The surface this binder covers is made of two helical stretches and their neighboring loops, where nonpolar side chains lie among lysines. It belongs to allophanate hydrolase subunit 1 from Neobacillus bataviensis, and the binder is a 78-residue minibinder. Every structure here is a prediction, and every binding outcome is inferred from those structures without measurement.

Target: MTMIEIKSLGDVAIQVSFGNQINEEIQREIQRFITGLKKAKIKGIIEWVPAYCTVVIYYQPEVISYHVLEKILKSNLFCR

Starting binder: PPPPRARVFRFRQLLPPPPENGEPPLYPVLLEGDHVALFRVDKNRKIIEVTVDGVPAEVLESRVDSNNWLSARIRVEN

Modelled complex:
Amino acid sequence: MTMIEIKSLGDVAIQVSFGNQINEEIQREIQRFITGLKKAKIKGIIEWVPAYCTVVIYYQPEVISYHVLEKILKSNLFCR
Amino acid sequence: PPPPRARVFRFRQLLPPPPENGEPPLYPVLLEGDHVALFRVDKNRKIIEVTVDGVPAEVLESRVDSNNWLSARIRVEN
């Protein structure tokens, strides 16, 4: 269970950080997170771009606000 | 037994037509007290899945009006 850190990137993107070290556990967490995004199909999310320790999520703020999206991403649905 | 410690939420959400294919989307809705519900409906616009802050919730009642607004009352147990 990895602590995640979330910040805004401009007005239409959110960065989810899973850590500051490249390791297999972080990669597994990112894959589980991406699978969760694919399965959930949350209205307002446009796409996501995974990297080594982060996932950047692009969203439509007129459909889902940053605050609401942040709460969803920190909920038990995604923080396993 | 003593009554459960439960929270009841009401919300309304506009439902666009369902997508042609694939699993129905999760609709986010902000609830009173800064809680967030995520819910999913089937093709008959009946709630088939709902959580509050990631915790599964029970649907107490729901209906969809002629303008595609879903109104629901849900309960989350502690």
């Amino acid at each position: 269970m990895t602590m995640i850190e979330i910040k805004s990137l401009g007005d239409v993107a959110i960065q989810v950080s899973f850590g500051n070290q490249i390791n297999e556990e972080i990669q597994r967490e990112i894959q589980r997170f991406i699978t969760g995004l694919k399965k959930a199909k949350i209205k307002g999310i446009i796409e996501w771009v995974p990297a080594y320790c982060t996932v950047v999520i692009y969203y439509q703020p007129e459909v889902i606000s940053y605050h609401v999206l942040e709460k969803i991403l920190k909920s038990n649905l995604f923080c396993r | 037994p003593p009554p459960p410690r439960a929270r009841v939420f009401r919300f309304r959400q506009l439902l666009p037509p369902p997508p042609e294919n694939g699993e129905p989307p999760l609709y986010p809705v902000l609830l009173e007290g800064d809680h967030v519900a995520l819910f999913r409906v089937d093709k008959n616009r009946k709630i088939i899945e709902v959580t509050v802050d990631g915790v599964p919730a029970e649907v107490l009642e729901s209906r969809v009006d002629s303008n595609n607004w879903l109104s629901a009352r849900i309960r989350v147990e502690n």

At the outset, binder Leu26 pairs its backbone with the target's Ala40, Lys41 and Lys43. Binder Pro28, Leu30, Val36 and Leu38 cover the target's Ile64, Val68 and Ile72, while binder Asp34 meets target His67 and Lys71. Substitutions are always in the binder, and each mutant is built from and compared with the incumbent, the best design so far.

Q: What does Val55Tyr do?

A: Predicted binding is greatly improved, and this mutant becomes the incumbent. On strand 5, both valine and tyrosine only graze target Asn76. The larger ring may cover that edge better, but the contacts do not explain the gain.

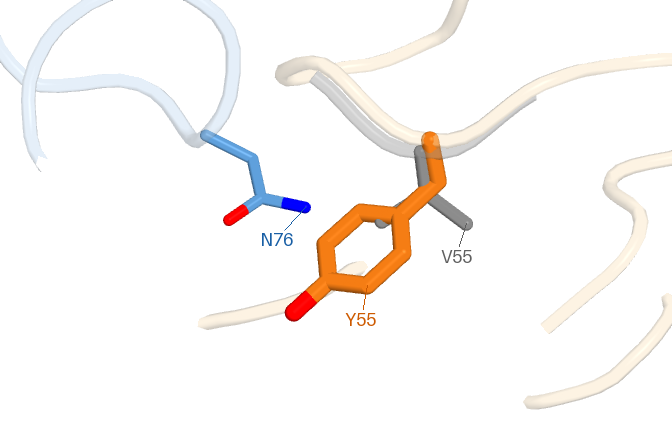
Val55Tyr beside target Asn76, with the old side chain gray, the new one orange and target residues blue. These views use one predicted model apiece and draw its polar contacts as dashes; the description keeps to bonds found in a majority of the models.

Q: What about Pro25Gln+Leu26Ile+Leu38Arg?

A: It underperforms badly in silico and is dropped. Loop residue Pro25 lay against target Lys43, Leu26 against Ala40 and Ile42, and Leu38, on strand 3, against Ile72. The mutant has no reliable placement. Arginine seems ill suited to a nonpolar contact, but no substitution can be singled out.

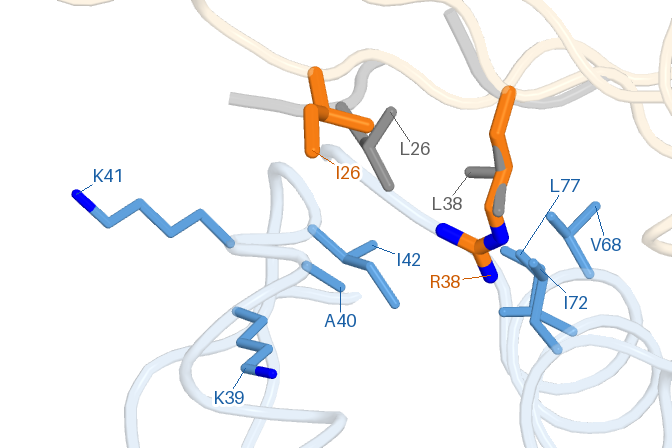
Leu26Ile and Leu38Arg, overlaid on the earlier pose, near target Ala40, Ile42 and Ile72.

Q: And Leu38Gln alone?

A: Predicted binding is sharply reduced, so leucine stays. No convincing complex forms, probably because a polar amide is a poor replacement for hydrocarbon against target Ile72.

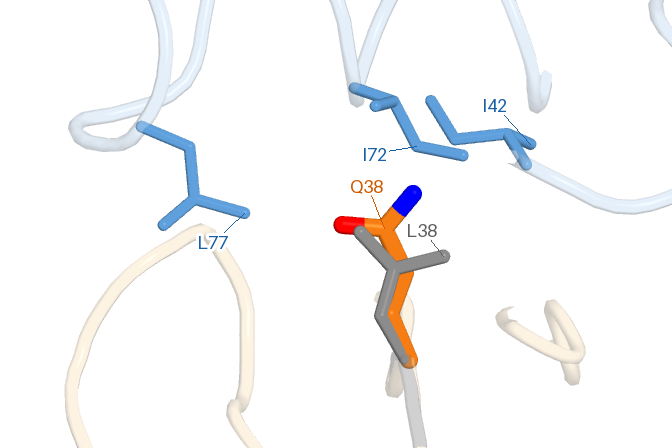
Leu38Gln, overlaid on the earlier pose, with target Ile42, Ile72 and Leu77.

Q: How does Glu23Met fare?

A: Predicted binding is essentially unchanged, and the incumbent stands. This loop glutamate brushed target Lys39 and Lys41. Methionine rests on Lys41 and adds a backbone hydrogen bond to it, while binder Tyr55 settles against Asn76. Extra contacts need not bring an advantage.

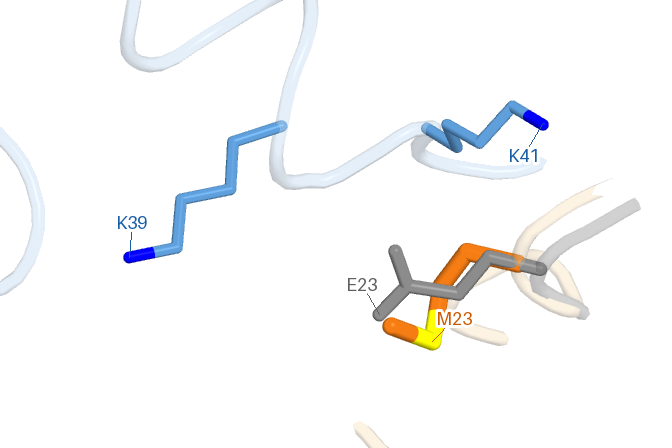
Glu23Met with target Lys39 and Lys41.

Q: Does Arg10Ser matter?

A: The mutant performs about the same in silico and is not kept. Neither side chain at this strand 1 position makes lasting contact with the target.

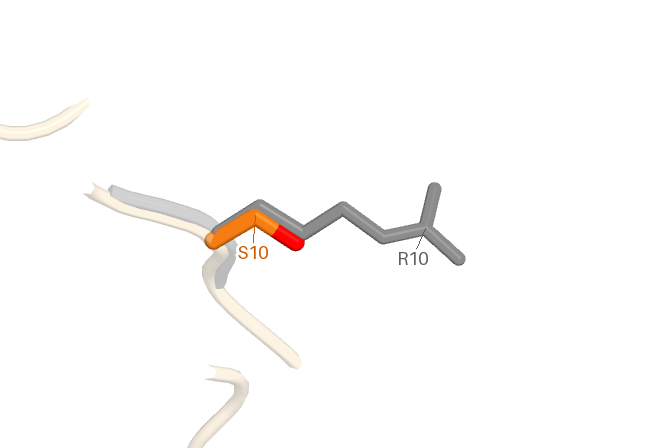
Arg10Ser, with no target residue near enough to draw.

Q: What follows from Leu26Tyr+Asp34Glu+Arg40Ile?

A: Predicted binding is much reduced, and the trio is discarded. Leu26 held the target's loop. On strand 3, Asp34 hydrogen-bonded to target His67, and Arg40 to the backbone of target Lys39 and Ala40. With all three changed, no dependable pose emerges and the blame cannot be divided.

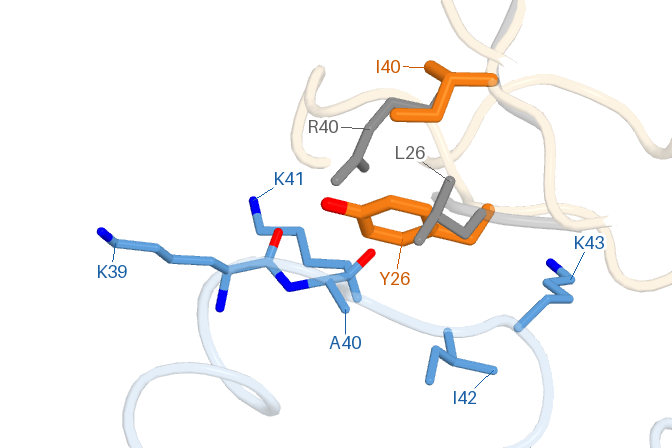
Leu26Tyr and Arg40Ile, overlaid on the earlier pose, beside target Lys39 through Lys43.

Q: What happens with Leu26Phe?

A: It falls far short of the incumbent in silico and is set aside. Phenylalanine keeps leucine's contacts with target Ala40 and Ile42 and its backbone pairing with Lys41 and Lys43. Binder Tyr55 gains packing on Asn76, but binder Arg40 loses its bond to Ala40. The ring may crowd this corner, though so small a change in contacts hardly explains the drop.

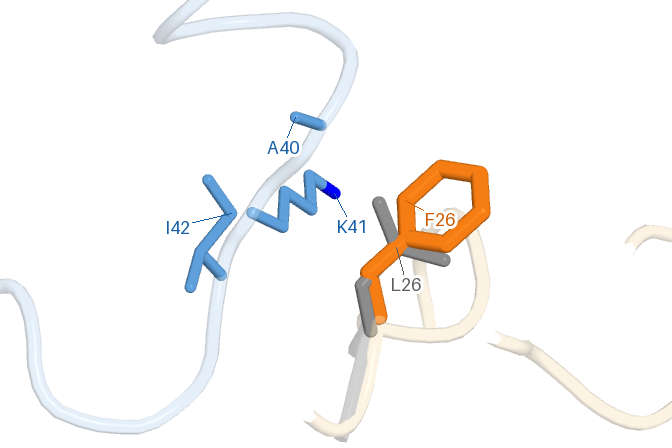
Leu26Phe with target Ala40, Lys41 and Ile42.

Q: Where does Arg10Ser+Leu14Pro+His35Tyr lead?

A: The mutant outperforms the incumbent in silico and replaces it. Positions 10 and 14, on strand 1, have no steady target contact, and position 35, on strand 3, skims target Lys71 before and after. Elsewhere, binder Asp53 gains a salt bridge to Lys71, suggesting an indirect benefit. Arg10Ser was neutral alone, and the other two cannot be separated.

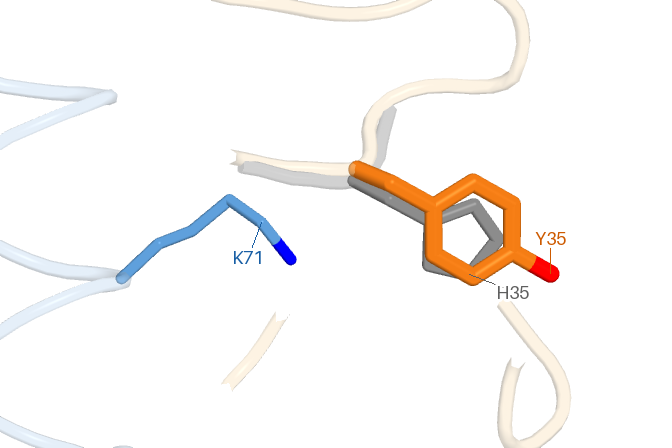
His35Tyr beside target Lys71.

Q: How about Pro28Phe?

A: Predicted binding is strongly reduced, so proline remains. On strand 2, it rested on target Ile64, whereas phenylalanine also reaches Ile42, Val68 and Ile72. The binder shifts: its Leu26 picks up target Leu77 and Phe78 but loses Ile42 and the backbone pairing with Lys41 and Lys43. The ring apparently wins nonpolar contact by displacing the loop.

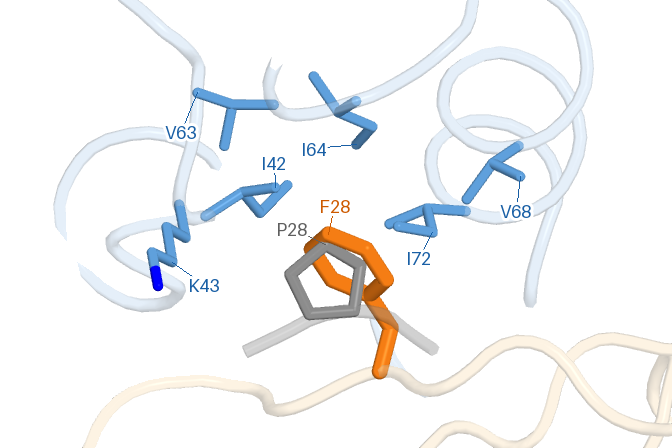
Pro28Phe among target Ile42, Ile64, Val68 and Ile72.

Q: What does the reversion Tyr55Val show?

A: Predicted binding is reduced, and tyrosine is retained. Its light touch on target Asn76 disappears with valine. This agrees with the first mutant and suggests that reach is useful here.

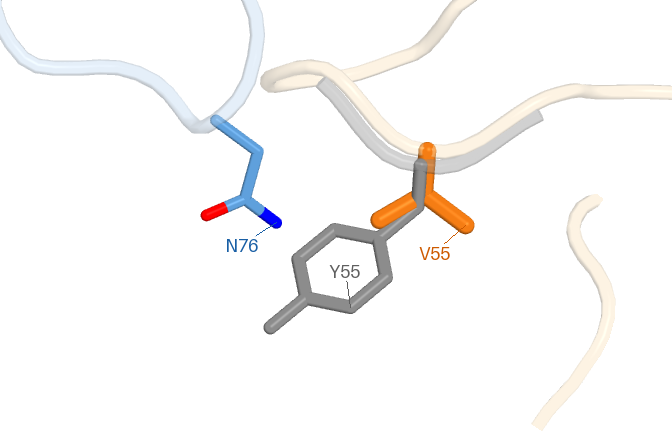
Tyr55Val beside target Asn76.

Q: What comes of Leu30Phe?

A: In silico it underperforms by a wide margin and is rejected. Leucine, on strand 2, sat on target Val68, and phenylalanine touches both Val68 and His67. A rigid ring may fit this helix less well, but no lost contact accounts for the result.

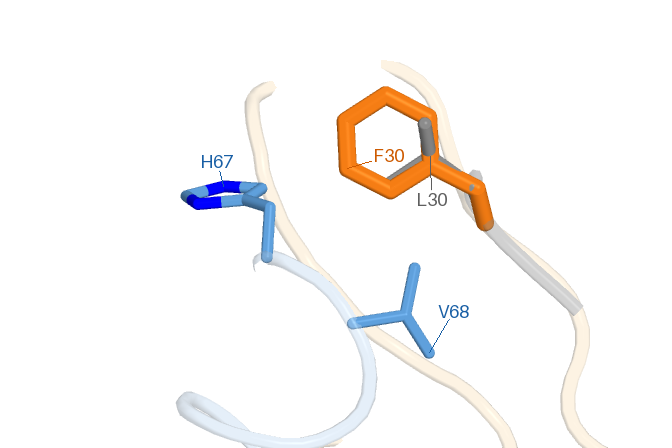
Leu30Phe with target His67 and Val68.

Q: And Leu38Val+Thr51Ser+Asp53Asn?

A: Predicted binding is heavily reduced, leaving the incumbent in place. Leu38 covered target Ile72, Thr51 on strand 4 grazed Leu77, and loop residue Asp53 paired with Lys71. No trustworthy pose remains. Valine's shorter reach and asparagine's lack of charge are both plausible causes.

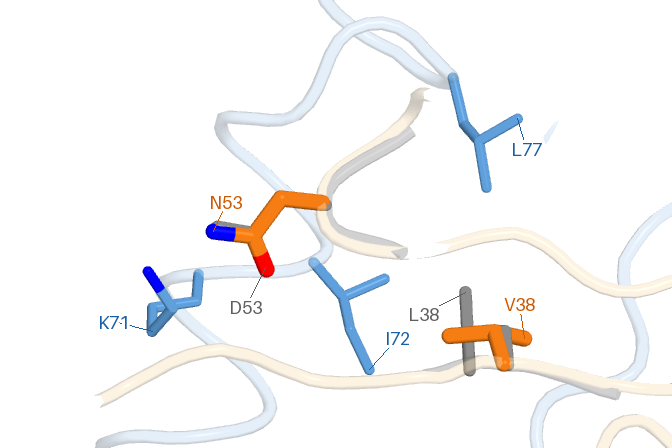
Asp53Asn and Leu38Val, overlaid on the earlier pose, with target Lys71, Ile72 and Leu77.

Q: What is the effect of Leu26Glu?

A: The mutant greatly underperforms in silico and goes no further. It cannot be placed with confidence. Despite the lysines nearby, leucine's side chain lay on target Ala40 and Ile42, where a carboxylate would probably be costly to bury.

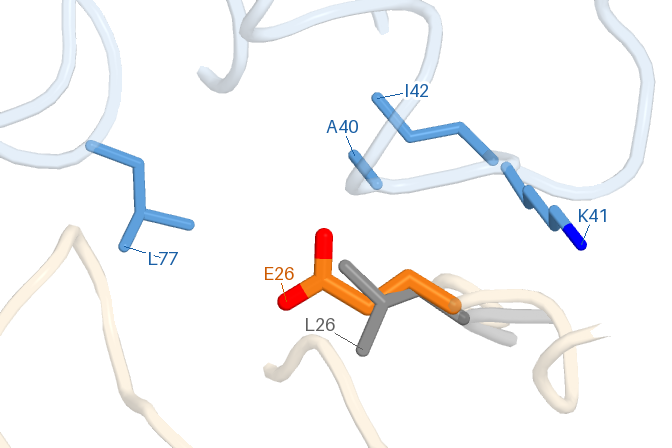
Leu26Glu, overlaid on the earlier pose, near target Ala40, Lys41, Ile42 and Leu77.

Q: How does Arg40Ile do by itself?

A: Predicted binding is severely reduced, and arginine stays. Isoleucine's side chain cannot donate hydrogen bonds to the backbone of target Lys39 and Ala40, which may be why no credible complex is found.

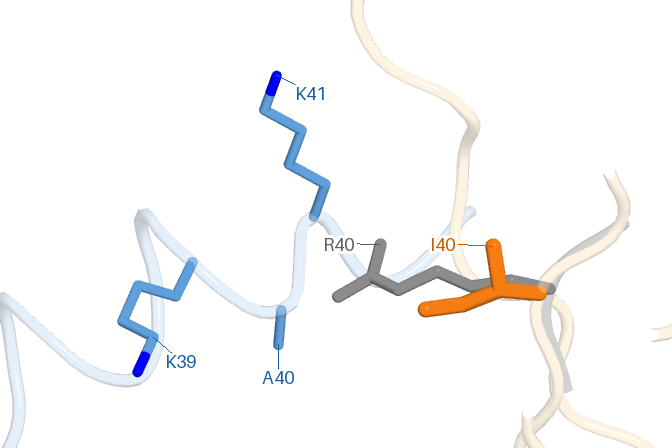
Arg40Ile, overlaid on the earlier pose, with target Lys39, Ala40 and Lys41.

Q: What about Asp34Pro?

A: It underperforms markedly in silico and is not adopted. Aspartate hydrogen-bonded to target His67 and, through its backbone, to Lys71. Proline merely brushes Lys71. Lacking both a carboxylate and a backbone NH, it seems poorly equipped for this polar spot.

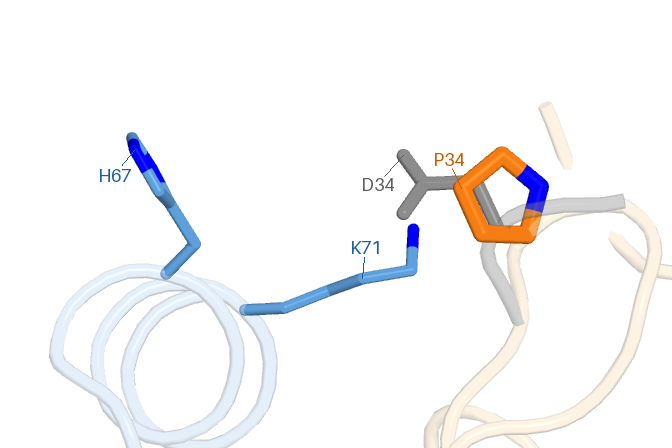
Asp34Pro with target His67 and Lys71.

Q: What does Gln13Ala bring?

A: Predicted binding is improved, making this the new incumbent. Neither residue at this strand 1 position holds on to the target. Backbone hydrogen bonds nevertheless appear from binder Glu23 to target Lys41 and from binder Asp53 to target Asn76. The effect is presumably indirect, perhaps through the binder's own fold.

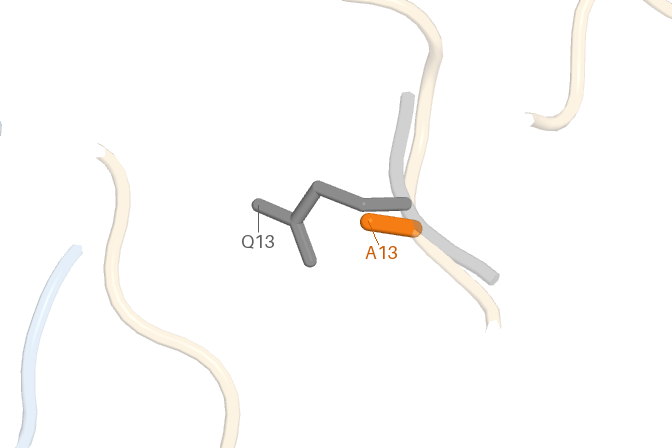
Gln13Ala, with no target residue close enough to show.

Q: And Pro19Glu+Glu32Lys+Asn67Asp?

A: Predicted binding barely moves, so the incumbent is kept. Loop positions 19 and 67 and strand 2 position 32 lack steady target contacts before and after. Binder Glu23 stops packing on target Lys41, at no evident cost.

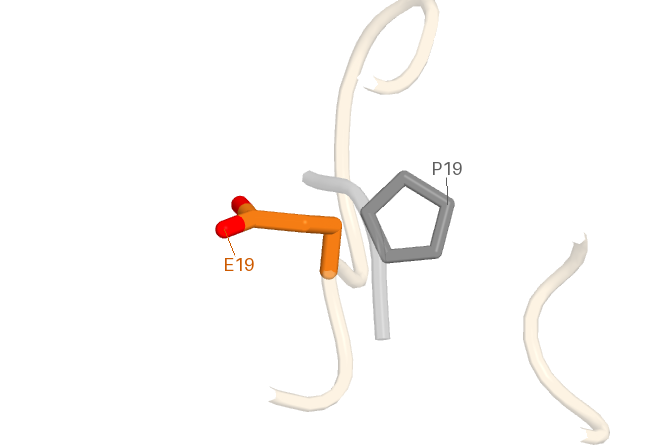
Pro19Glu, with no target residue in drawing range.

Q: How does Arg40Gln compare?

A: It underperforms substantially in silico, and arginine is retained. The bonds to the backbone of target Lys39 and Ala40 vanish, as does binder Asp53's backbone pairing with Asn76. Glutamine can donate hydrogen bonds, so this result and isoleucine's suggest that arginine's length or charge is needed too.

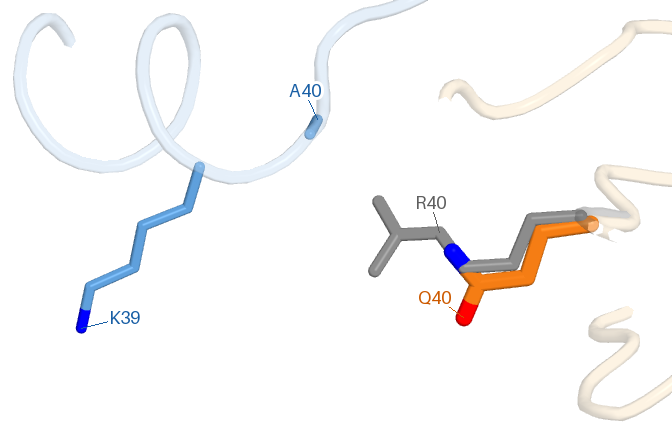
Arg40Gln with target Lys39 and Ala40.

Q: What happens with Pro28Lys?

A: Predicted binding is greatly reduced, and the substitution is dropped. Proline's contact with target Ile64 gives way to an uncertain pose. Lysine brings both length and charge to a nonpolar patch. Taken with phenylalanine, it suggests that this position needs proline's compact shape or backbone restraint.

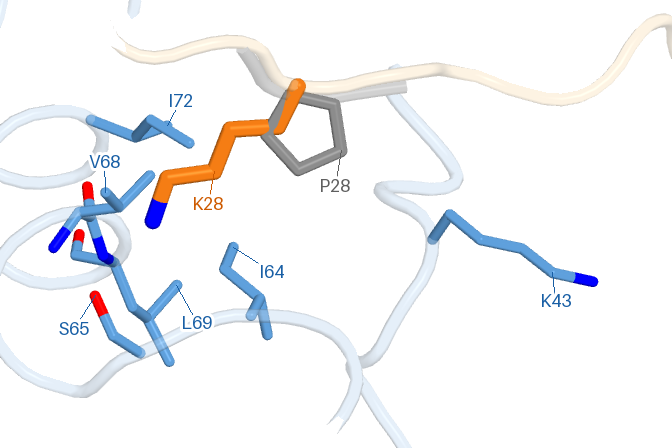
Pro28Lys, overlaid on the earlier pose, near target Lys43, Ile64, Val68 and Ile72.

The best design overall carries Arg10Ser+Gln13Ala+Leu14Pro+His35Tyr+Val55Tyr. It far outperforms the starting binder in silico, and its interface is predicted with confidence.

Final binder: PPPPRARVFSFRAPLPPPPENGEPPLYPVLLEGDYVALFRVDKNRKIIEVTVDGYPAEVLESRVDSNNWLSARIRVEN

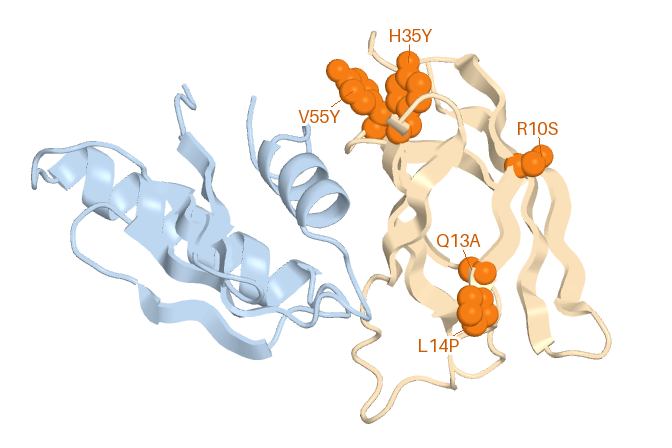
The final complex, with the target pale blue, the binder pale orange and side chains that differ from the start as orange spheres.

For this target, the predictions favor a nonpolar center of modest-sized side chains. Binder Leu26 lies on target Ala40 and pairs its backbone with the adjoining loop, Pro28 sits on Ile64, Leu30 on Val68, and Leu38 on Ile72. Binder Val36, never varied, spans Val68, Lys71 and Ile72.

Around that center, they favor specific polar partners: binder Arg40 for the backbone of target Lys39 and Ala40, Asp34 for His67 and Lys71, and Tyr55 reaching Asn76. Binder Asp53 bridges to Lys71, although it was never changed alone. Positions away from the interface are worth exploring, since they can improve predicted binding indirectly.

The predictions argue against phenylalanine at binder positions 26, 28 and 30, even when it adds contacts. They also disfavor charge at 26 or 28, a polar side chain at 38, proline at 34, and shorter, uncharged replacements for Arg40.